Q: The target is the histidinol-phosphate aminotransferase BQ2027_MB2256C from Mycobacterium bovis: MLWILGPHTGPLLFDAVASLDTSPLAAARYHGDQDVAPGVLDFAVNVRHDRPPEWLVRQLAALLPELARYPSTDDVHRAQDAVAERHGRTRDEVLPLVGAAEGFALLHNLSPVRAAIVVPAFTEPAIALSAAGITAHHVVLKPPFVLDTAHVPDDADLVVVGNPTNPTSVLHLREQLLELRRPGRILVVDEAFADWVPGEPQSLADDSLPDVLVLRSLTKTWSLAGLRVGYALGSPDVLARLTVQRAHWPLGTLQLTAIAACCAPRAVAAAAADAVRLTALRAEMVAGLRSVGAEVVDGAAPFVLFNIADADGLRNYLQSKGIAVRRGDTFVGLDARYLRAAVRPEWPVLVAAIAEWAKRGGRR

The starting minibinder is: SEEEKKEAREFIKGNVRRIIEEMVALLQNEEIEEGEFKYKKEEIQEHHDAVMYFAQSVHGMTYEEQAQITKEVVEELKQ

Modelled complex:
């Protein structure tokens, strides 16, 4: 089932590192934990780290005694100020969120007459609007899933676009996103994965535009899915409309502190360095997938959308090997030929399994 | 073919080089917190093991061939 029953190559890496004249401390630090076997390989979800960084865990743990009190106005302002400093915005242009998902849940407060969602896309925006009685029009992109602004209805007063897009990983040009702006329209850009793109060159987070709402997530980068942390960037008027009936104290003290901590300059710099490393890892994974016959959608997110003949057969084979990938046909605009796989250091195991499947006649 | 084998070997060697460089850099980072160090070390080790598994499973590389690739990378990095 698991590739962990395969080669014992740990000594090769250990020997290589030891022979490069690393300090005695470095050699000792390498040696101490080589006996853990990997488990089931899950490329189906975009969760990368098993835990938040230790410095963040310690900072949050130190605040546990403070949970006896409501968050203060100063707690909210510190979170807002950290986000504002990160993005060159003002405090009143920042809305801390109970995860980016709350941003979608609040969109109905903008009272859209006609909402449009560019698809294939993350499913939550449509679900949230539907729960509020709003059926969004789907603007369906075809391969290579590049934005085509001419297909967005002229009368849409709310438009939602993911950038980079889940599941396609496509990074739309900011200039094309700006072409979607119209009088009487709010453009919502889901930037949940934008900080995985080095330099964030297509982000609208830094732009103080009265009709653009940007949603950011801190849960993927910082392994904080359980803490529900994110933020919106928008004009004060749009943010006031979003929050017209929002609960008092919507976020807790730990959430506000985590938002501030993750947006501090040193944290932002660390995440940016990881984005560079992940981009290199993504490029290797893409080359590997292409080498075994997958047609890979060009993109820039920490996941890869690809198609291959008999993708259902491949997914079943991978499942029999303990390898999970995301089927594409649960996304509007994709069919069963598409699979999405998270960028992970274990990608060579996935590619090897695809190669073995193809060698065996593949489509069965 | 001999060209396909050469290309596969260079692909494996390129991955091995990057993995070793990342591990050495991580081990030499005196400012990194211990939890982050452990997490990144585990990622690099898993990537290495997966590359070696791929080399064996797809290209039939023996342990000795993998060791030779690794030795070549080490010799080059000592420059």
């Amino acid at each position: 089932m698991l590739w962990i029953l395969g080669p014992h190559t740990g000594p090769l890496l250990f020997d290589a590192v030891a022979s490069l004249d690393t300090s005695p401390l470095a050699a000792a630090r390498y040696h101490g934990d080589q006996d853990v076997a990997p488990g089931v390989l899950d490329f189906a979800v975009n969760v990368r780290h098993d835990r938040p960084p230790e410095w963040l865990v310690r900072q949050l743990a130190a605040l546990l005694p403070e949970l006896a009190r409501y968050p203060s106005t100063d707690d909210v302002h510190r979170a807002q100020d950290a986000v504002a400093e990160r993005h060159g915005r003002t405090r009143d242009e920042v809305l801390p969120l109970v995860g980016a998902a709350e941003g979608f849940a609040l969109l109905h407060n903008l009272s859209p007459v006609r909402a449009a969602i560019v698809v294939p896309a993350f499913t939550e925006p449509a679900i949230a609007l539907s729960a509020a009685g709003i059926t969004a029009h789907h603007v369906v992109l075809k391969p290579p899933f590049v934005l085509d602004t001419a297909h967005v209805p002229d009368d849409a007063d709310l438009v939602v676009v993911g950038n980079p897009t889940n599941p396609t990983s496509v990074l739309h040009l900011r200039e094309q996103l700006l072409e979607l702006r119209r009088p009487g329209r709010i453009l919502v850009v889901d930037e949940a994965f934008a900080d995985w793109v080095p330099g964030e060159p297509q982000s609208l987070a830094d732009d103080s535009l009265p009709d653009v709402l940007v949603l950011r997530s801190l849960t993927k980068t910082w392994s904080l899915a359980g803490l529900r942390v994110g933020y919106a960037l928008g004009s004060p008027d749009v943010l006031a409309r979003l929050t017209v009936q929002r609960a008092h104290w919507p976020l807790g003290t730990l959430q506000l502190t985590a938002i501030a901590a993750c947006c501090a300059p040193r944290a932002v710099a660390a995440a940016a360095a990881d984005a560079v490393r992940l981009t290199a890892l993504r490029a290797e994974m893409v080359a590997g997938l292409r080498s075994v016959g997958a047609e890979v959608v060009d993109g820039a997110a920490p996941f890869v959308l690809f198609n291959i003949a008999d993708a259902d057969g491949l997914r079943n084979y991978l499942q029999s090997k303990g390898i999970a990938v995301r089927r594409g046909d649960t996304f509007v605009g994709l069919d069963a030929r598409y699979l999405r796989a998270a960028v992970r250091p274990e990608w060579p195991v996935l590619v090897a399994a695809i190669a073995e499947w193809a060698k065996r006649g593949g489509r069965r | 073919s001999e060209e396909e084998k050469k290309e596969a070997r260079e692909f494996i060697k390129g991955n091995v080089r990057r993995i070793i460089e990342e591990m050495v850099a991580l081990l030499q980072n005196e400012e990194i917190e211990e939890g982050e160090f452990k997490y990144k070390k585990e990622e690099i080790q898993e990537h290495h093991d997966a590359v070696m598994y791929f080399a064996q499973s797809v290209h039939g590389m023996t342990y000795e061939e993998q060791a030779q690739i690794t030795k070549e990378v080490v010799e080059e990095l000592k420059q």

What is the site like?

A: It is mostly helical, with hydrophobic patches around target Leu13 and Trp347 and charged residues such as Arg277 and Glu284. All structures and binding changes here are computed, not measured.

Q: Does Asn15Ile, in the binder's first helix, make it a weaker binder?

A: No, it is predicted to be far stronger, and becomes the running best. The start has no reliable placement on the target, whereas Ile15 rests against target Glu284 and Trp347. A hydrophobic side chain probably suits the tryptophan ring better than a polar amide.

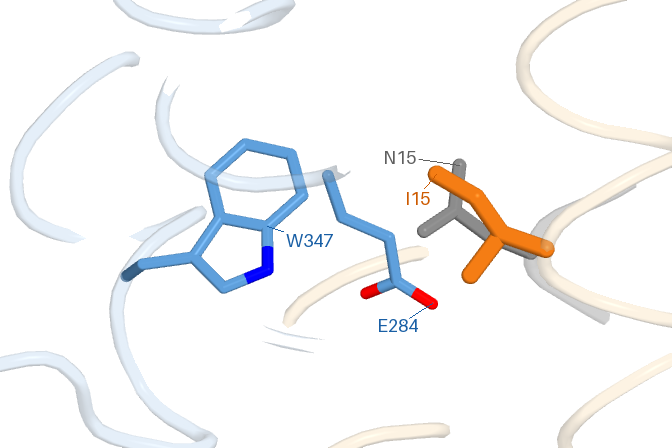
Asn15Ile, with the old side chain gray, the new one orange, and target Glu284 and Trp347 blue. Here and below, any dashes link polar atoms that lie close in one sampled model; the discussion ignores those that don't recur across predictions.

Q: How does Leu27Ile + His47Met alter recognition?

A: Predicted recognition worsens sharply, and no dependable pose remains. Beforehand, binder Leu27 touches target Val17 and Arg29, while His47, in the second helix, meets target Leu281 and Pro345 and hydrogen-bonds to Glu284. Either mutation could be responsible.

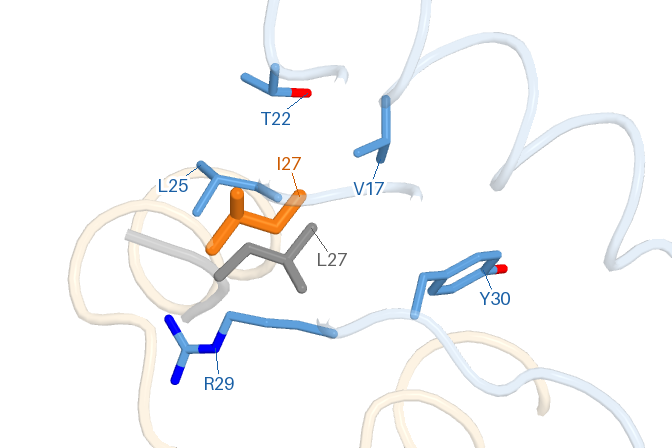
Leu27Ile laid onto the earlier pose, near target Val17, Arg29 and Tyr30.

Q: What's Lys41Phe + Glu43Tyr likely to do to binding?

A: The prediction is weaker binding. Phe41 keeps contact with target Tyr30 but loses lysine's hydrogen bond to the His31 backbone. Tyr43 reaches target Arg48 and Pro345, giving up a hydrogen bond to His49 and a salt bridge with Arg277. Losing that charge pair may be the cost.

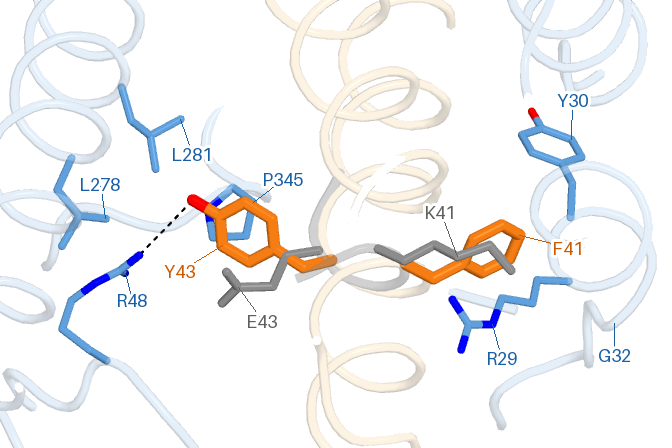
Lys41Phe + Glu43Tyr, with target Tyr30, Arg48 and Pro345.

Q: True or false: compared with the running best, Lys41Tyr changes binding very little.

A: True, as modelled, so lysine stays. Tyr41 also lies against target Tyr30. Tolerance of a ring here hints that Glu43Tyr is the costlier half of the previous step.

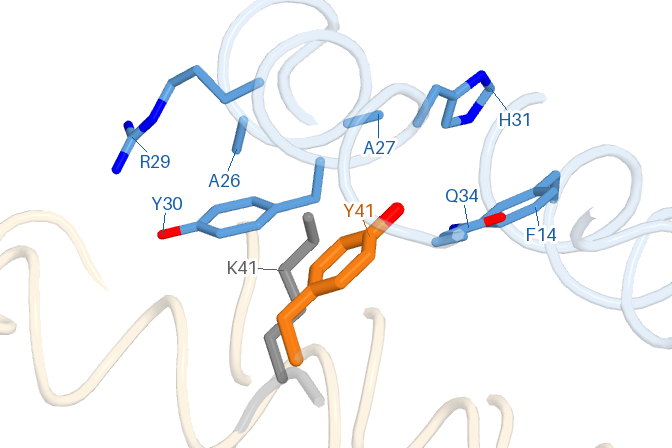
Lys41Tyr beside target Arg29, Tyr30 and His31.

Q: Does Ile15Lys + Leu26Glu weaken binding?

A: Yes, greatly in the prediction, which leaves the binder's placement uncertain. Binder Leu26 only grazes target Arg29, so the likelier cause is a charge replacing the hydrophobic contact with target Trp347, though this step cannot separate the two.

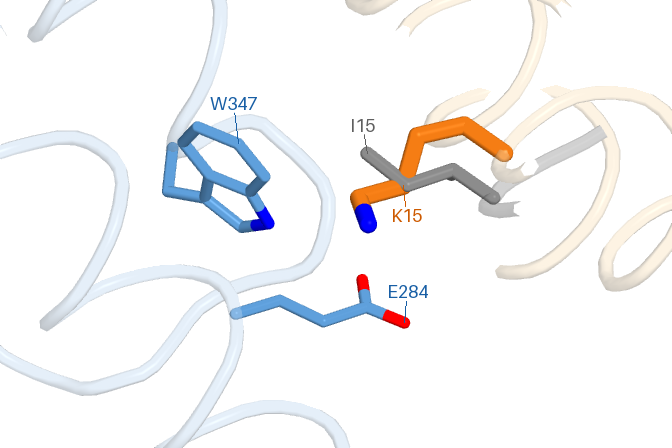
Ile15Lys, with target Glu284 and Trp347.

Q: How does Ile19Leu + Ala50Ser affect recognition?

A: Computed recognition worsens, and the pose shifts. Ile19 sits against target Leu13, but Leu19 finds no lasting partner. Ser50 retains alanine's contact with target Pro348. Either altered branching or a hydroxyl beside a nonpolar ring could disturb the fit.

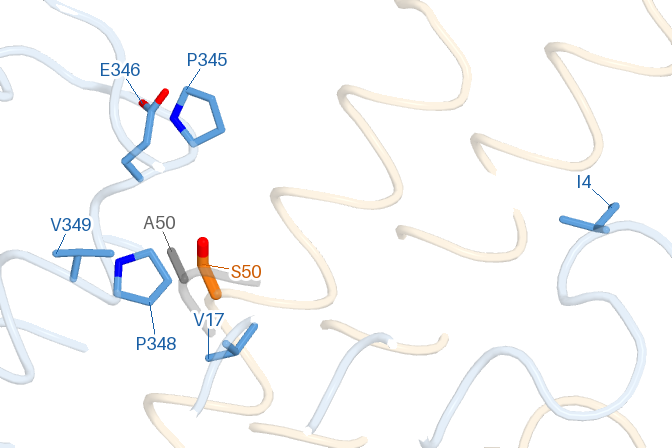
Ala50Ser near target Pro345, Glu346 and Pro348.

Q: What should Lys40Tyr do to binding?

A: It is expected to enhance it, and is carried forward. Lysine's salt bridge with target Asp274 gives way to tyrosine packing against His49 and Arg277. A broad ring plausibly suits those flat side-chain groups.

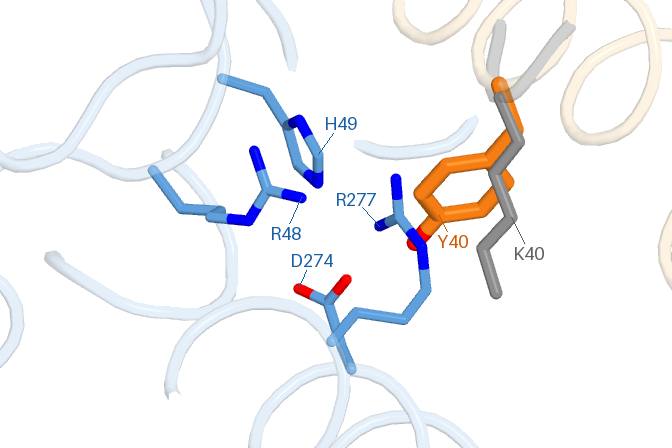
Lys40Tyr among target His49, Asp274 and Arg277.

Q: True or false: Gly35Leu + Glu43Asp makes little difference.

A: False; predicted binding deteriorates. Gly35 skims target Glu54, while Leu35 leans on Arg51. Asp43 still touches target Pro345 but loses glutamate's salt bridges with Arg48 and Arg277. Reach may matter as well as charge, although the leucine could also contribute.

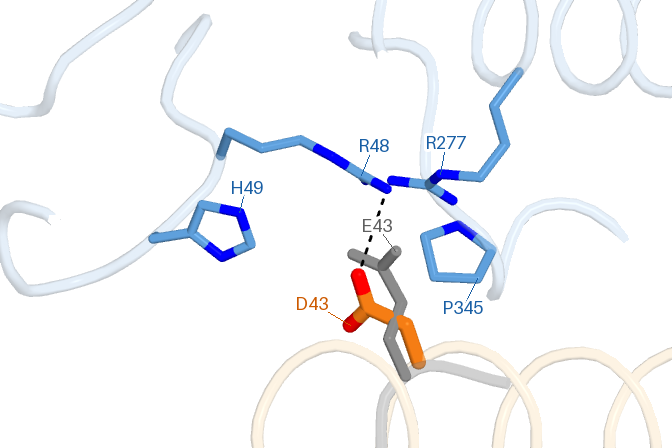
Glu43Asp, with target Arg48, Arg277 and Pro345.

Q: Does His47Arg make a weaker binder?

A: Yes, a far weaker one is predicted, with no trustworthy pose. Histidine fits against target Leu281 and Pro345 while hydrogen-bonding to Glu284. Arginine could in principle pair with that glutamate, but is probably too long for the space.

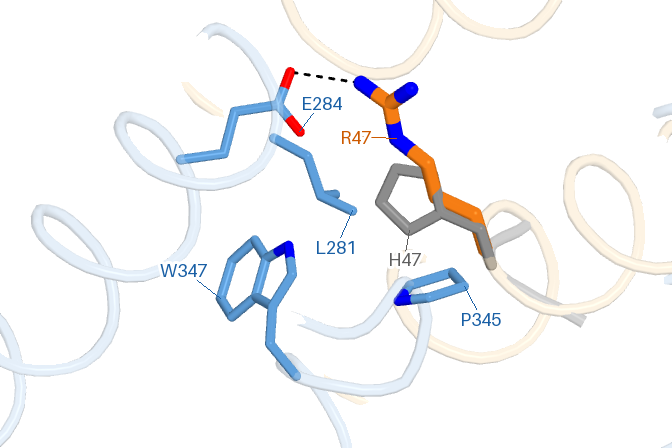
His47Arg among target Leu281, Glu284 and Pro345.

Q: How does Glu22Arg alter recognition?

A: Modelled recognition worsens. Glu22, in the first helix, forms a salt bridge with target Arg277. Arg22 still touches that residue, but brings two positive charges together, presumably turning attraction into repulsion.

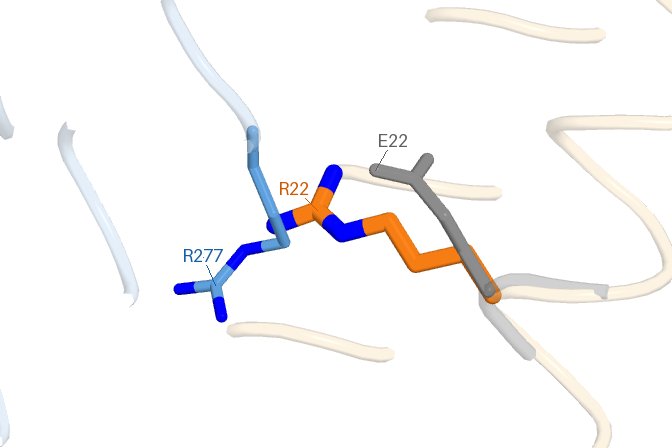
Glu22Arg beside target Arg277.

Q: What's Glu36Asp + Phe54Met likely to do?

A: Enhance binding, by the prediction, so both join the running best. Asp36 keeps the hydrogen bond to the target's Glu54 backbone, its packing moving from Pro53 to Glu54. Met54 retains target Pro348 and Val351 and trades Ala352 for Trp347, perhaps helped by its flexibility. Elsewhere, binder Phe11 gains target Glu284 and Gly288, while binder Tyr40 leaves target Arg277. Neither mutation can take sole credit.

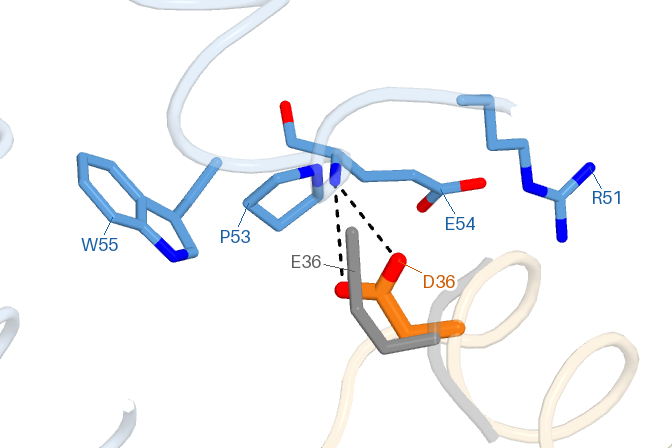
Glu36Asp near target Pro53 and Glu54.

Q: True or false: Arg18Trp + Asn29Glu changes binding very little.

A: False; computed binding deteriorates severely, and the pose becomes unreliable. In the running best, Arg18 touches target Ala280 and pairs with Glu284, while the binder's loop residue Asn29 makes a backbone hydrogen bond to target Arg29. Replacing the salt bridge with a bulky ring is one plausible cause.

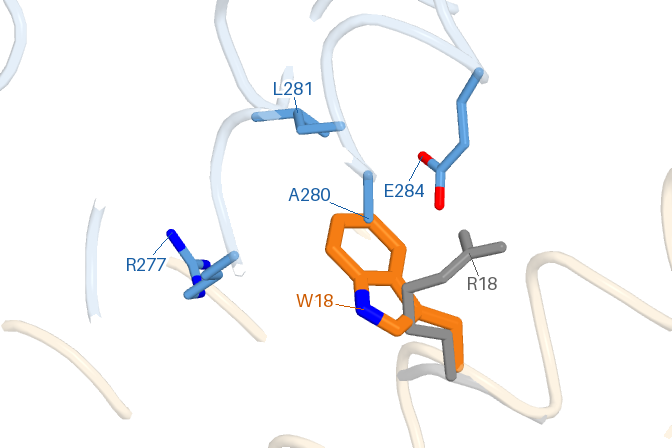
Arg18Trp laid onto the earlier pose, with target Ala280 and Glu284.

Q: Does Glu34Asn weaken the binder?

A: No, predicted binding is about the same, so Glu34 stays. Glutamate only brushes target Glu54, whereas asparagine hydrogen-bonds to Arg29. An added hydrogen bond need not bring a gain.

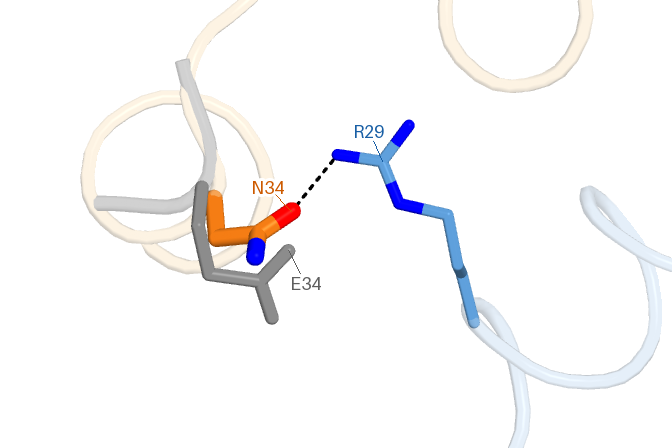
Glu34Asn beside target Arg29.

Q: How does Met52Arg alter recognition?

A: Modelled recognition is essentially unchanged, and Met52 remains. Arginine makes fuller contact with target Leu12, and salt bridges appear elsewhere, but binder Tyr39 and His47 lose hydrogen bonds. The gains and losses may cancel.

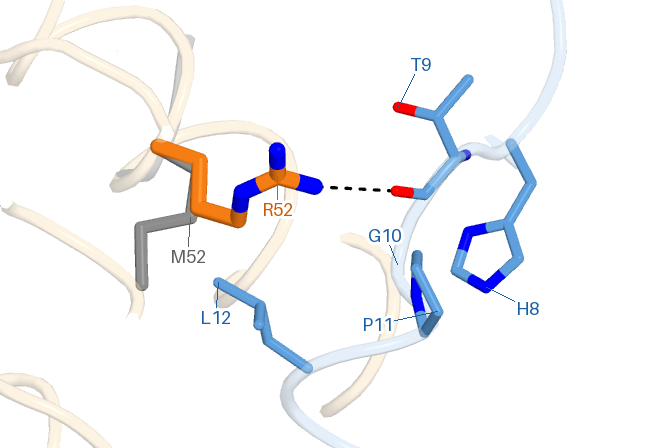
Met52Arg near target Pro11 and Leu12.

Q: What's Glu33Asp + Glu46Ser likely to do to binding?

A: Little change is expected, and neither is kept. Asp33 preserves the salt bridge with target Arg58 and no longer sits close to the like-charged Glu54. Ser46 gives up target Leu2 but hydrogen-bonds to Glu346, previously a like-charged neighbour. The contacts don't explain why easing those repulsions brings no benefit.

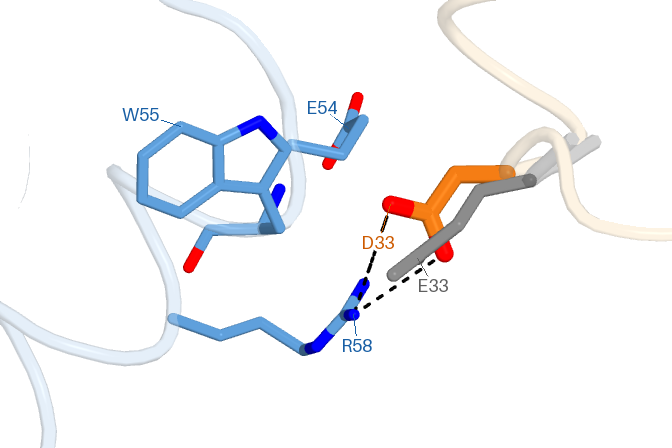
Glu33Asp, with target Glu54, Trp55 and Arg58.

Q: Which design is best overall?

A: The one carrying Asn15Ile + Glu36Asp + Lys40Tyr + Phe54Met, with a confidently modelled interface and far better predicted binding than the start: SEEEKKEAREFIKGIVRRIIEEMVALLQNEEIEEGDFKYYKEEIQEHHDAVMYMAQSVHGMTYEEQAQITKEVVEELKQ

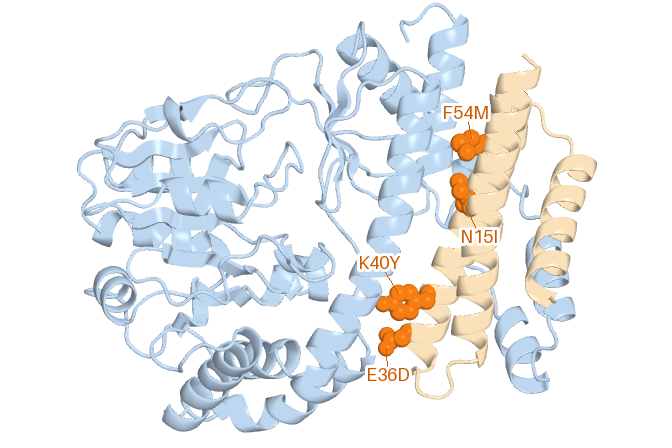
The final complex, with the target pale blue, the binder pale orange, and side chains that differ from the start as orange spheres.

Q: What does this target want from a binder?

A: In the binder's first helix, the predictions favor hydrophobic Ile15 against target Trp347 and acidic Glu22 opposite target Arg277. In the second, they favor aromatic Tyr40 by target His49, compact His47 by target Leu281 and Pro345, and short, acidic Asp36 together with flexible, nonpolar Met54.

Paired mutations suggest, less firmly, keeping binder Arg18 and Glu43 for their salt bridges, and Ile19, Leu27 and Ala50 for nonpolar packing. Binder positions 33, 34, 41, 46 and 52 appear more tolerant. The predictions argue against arginine at 22 or 47, and probably against a polar or charged side chain at 15.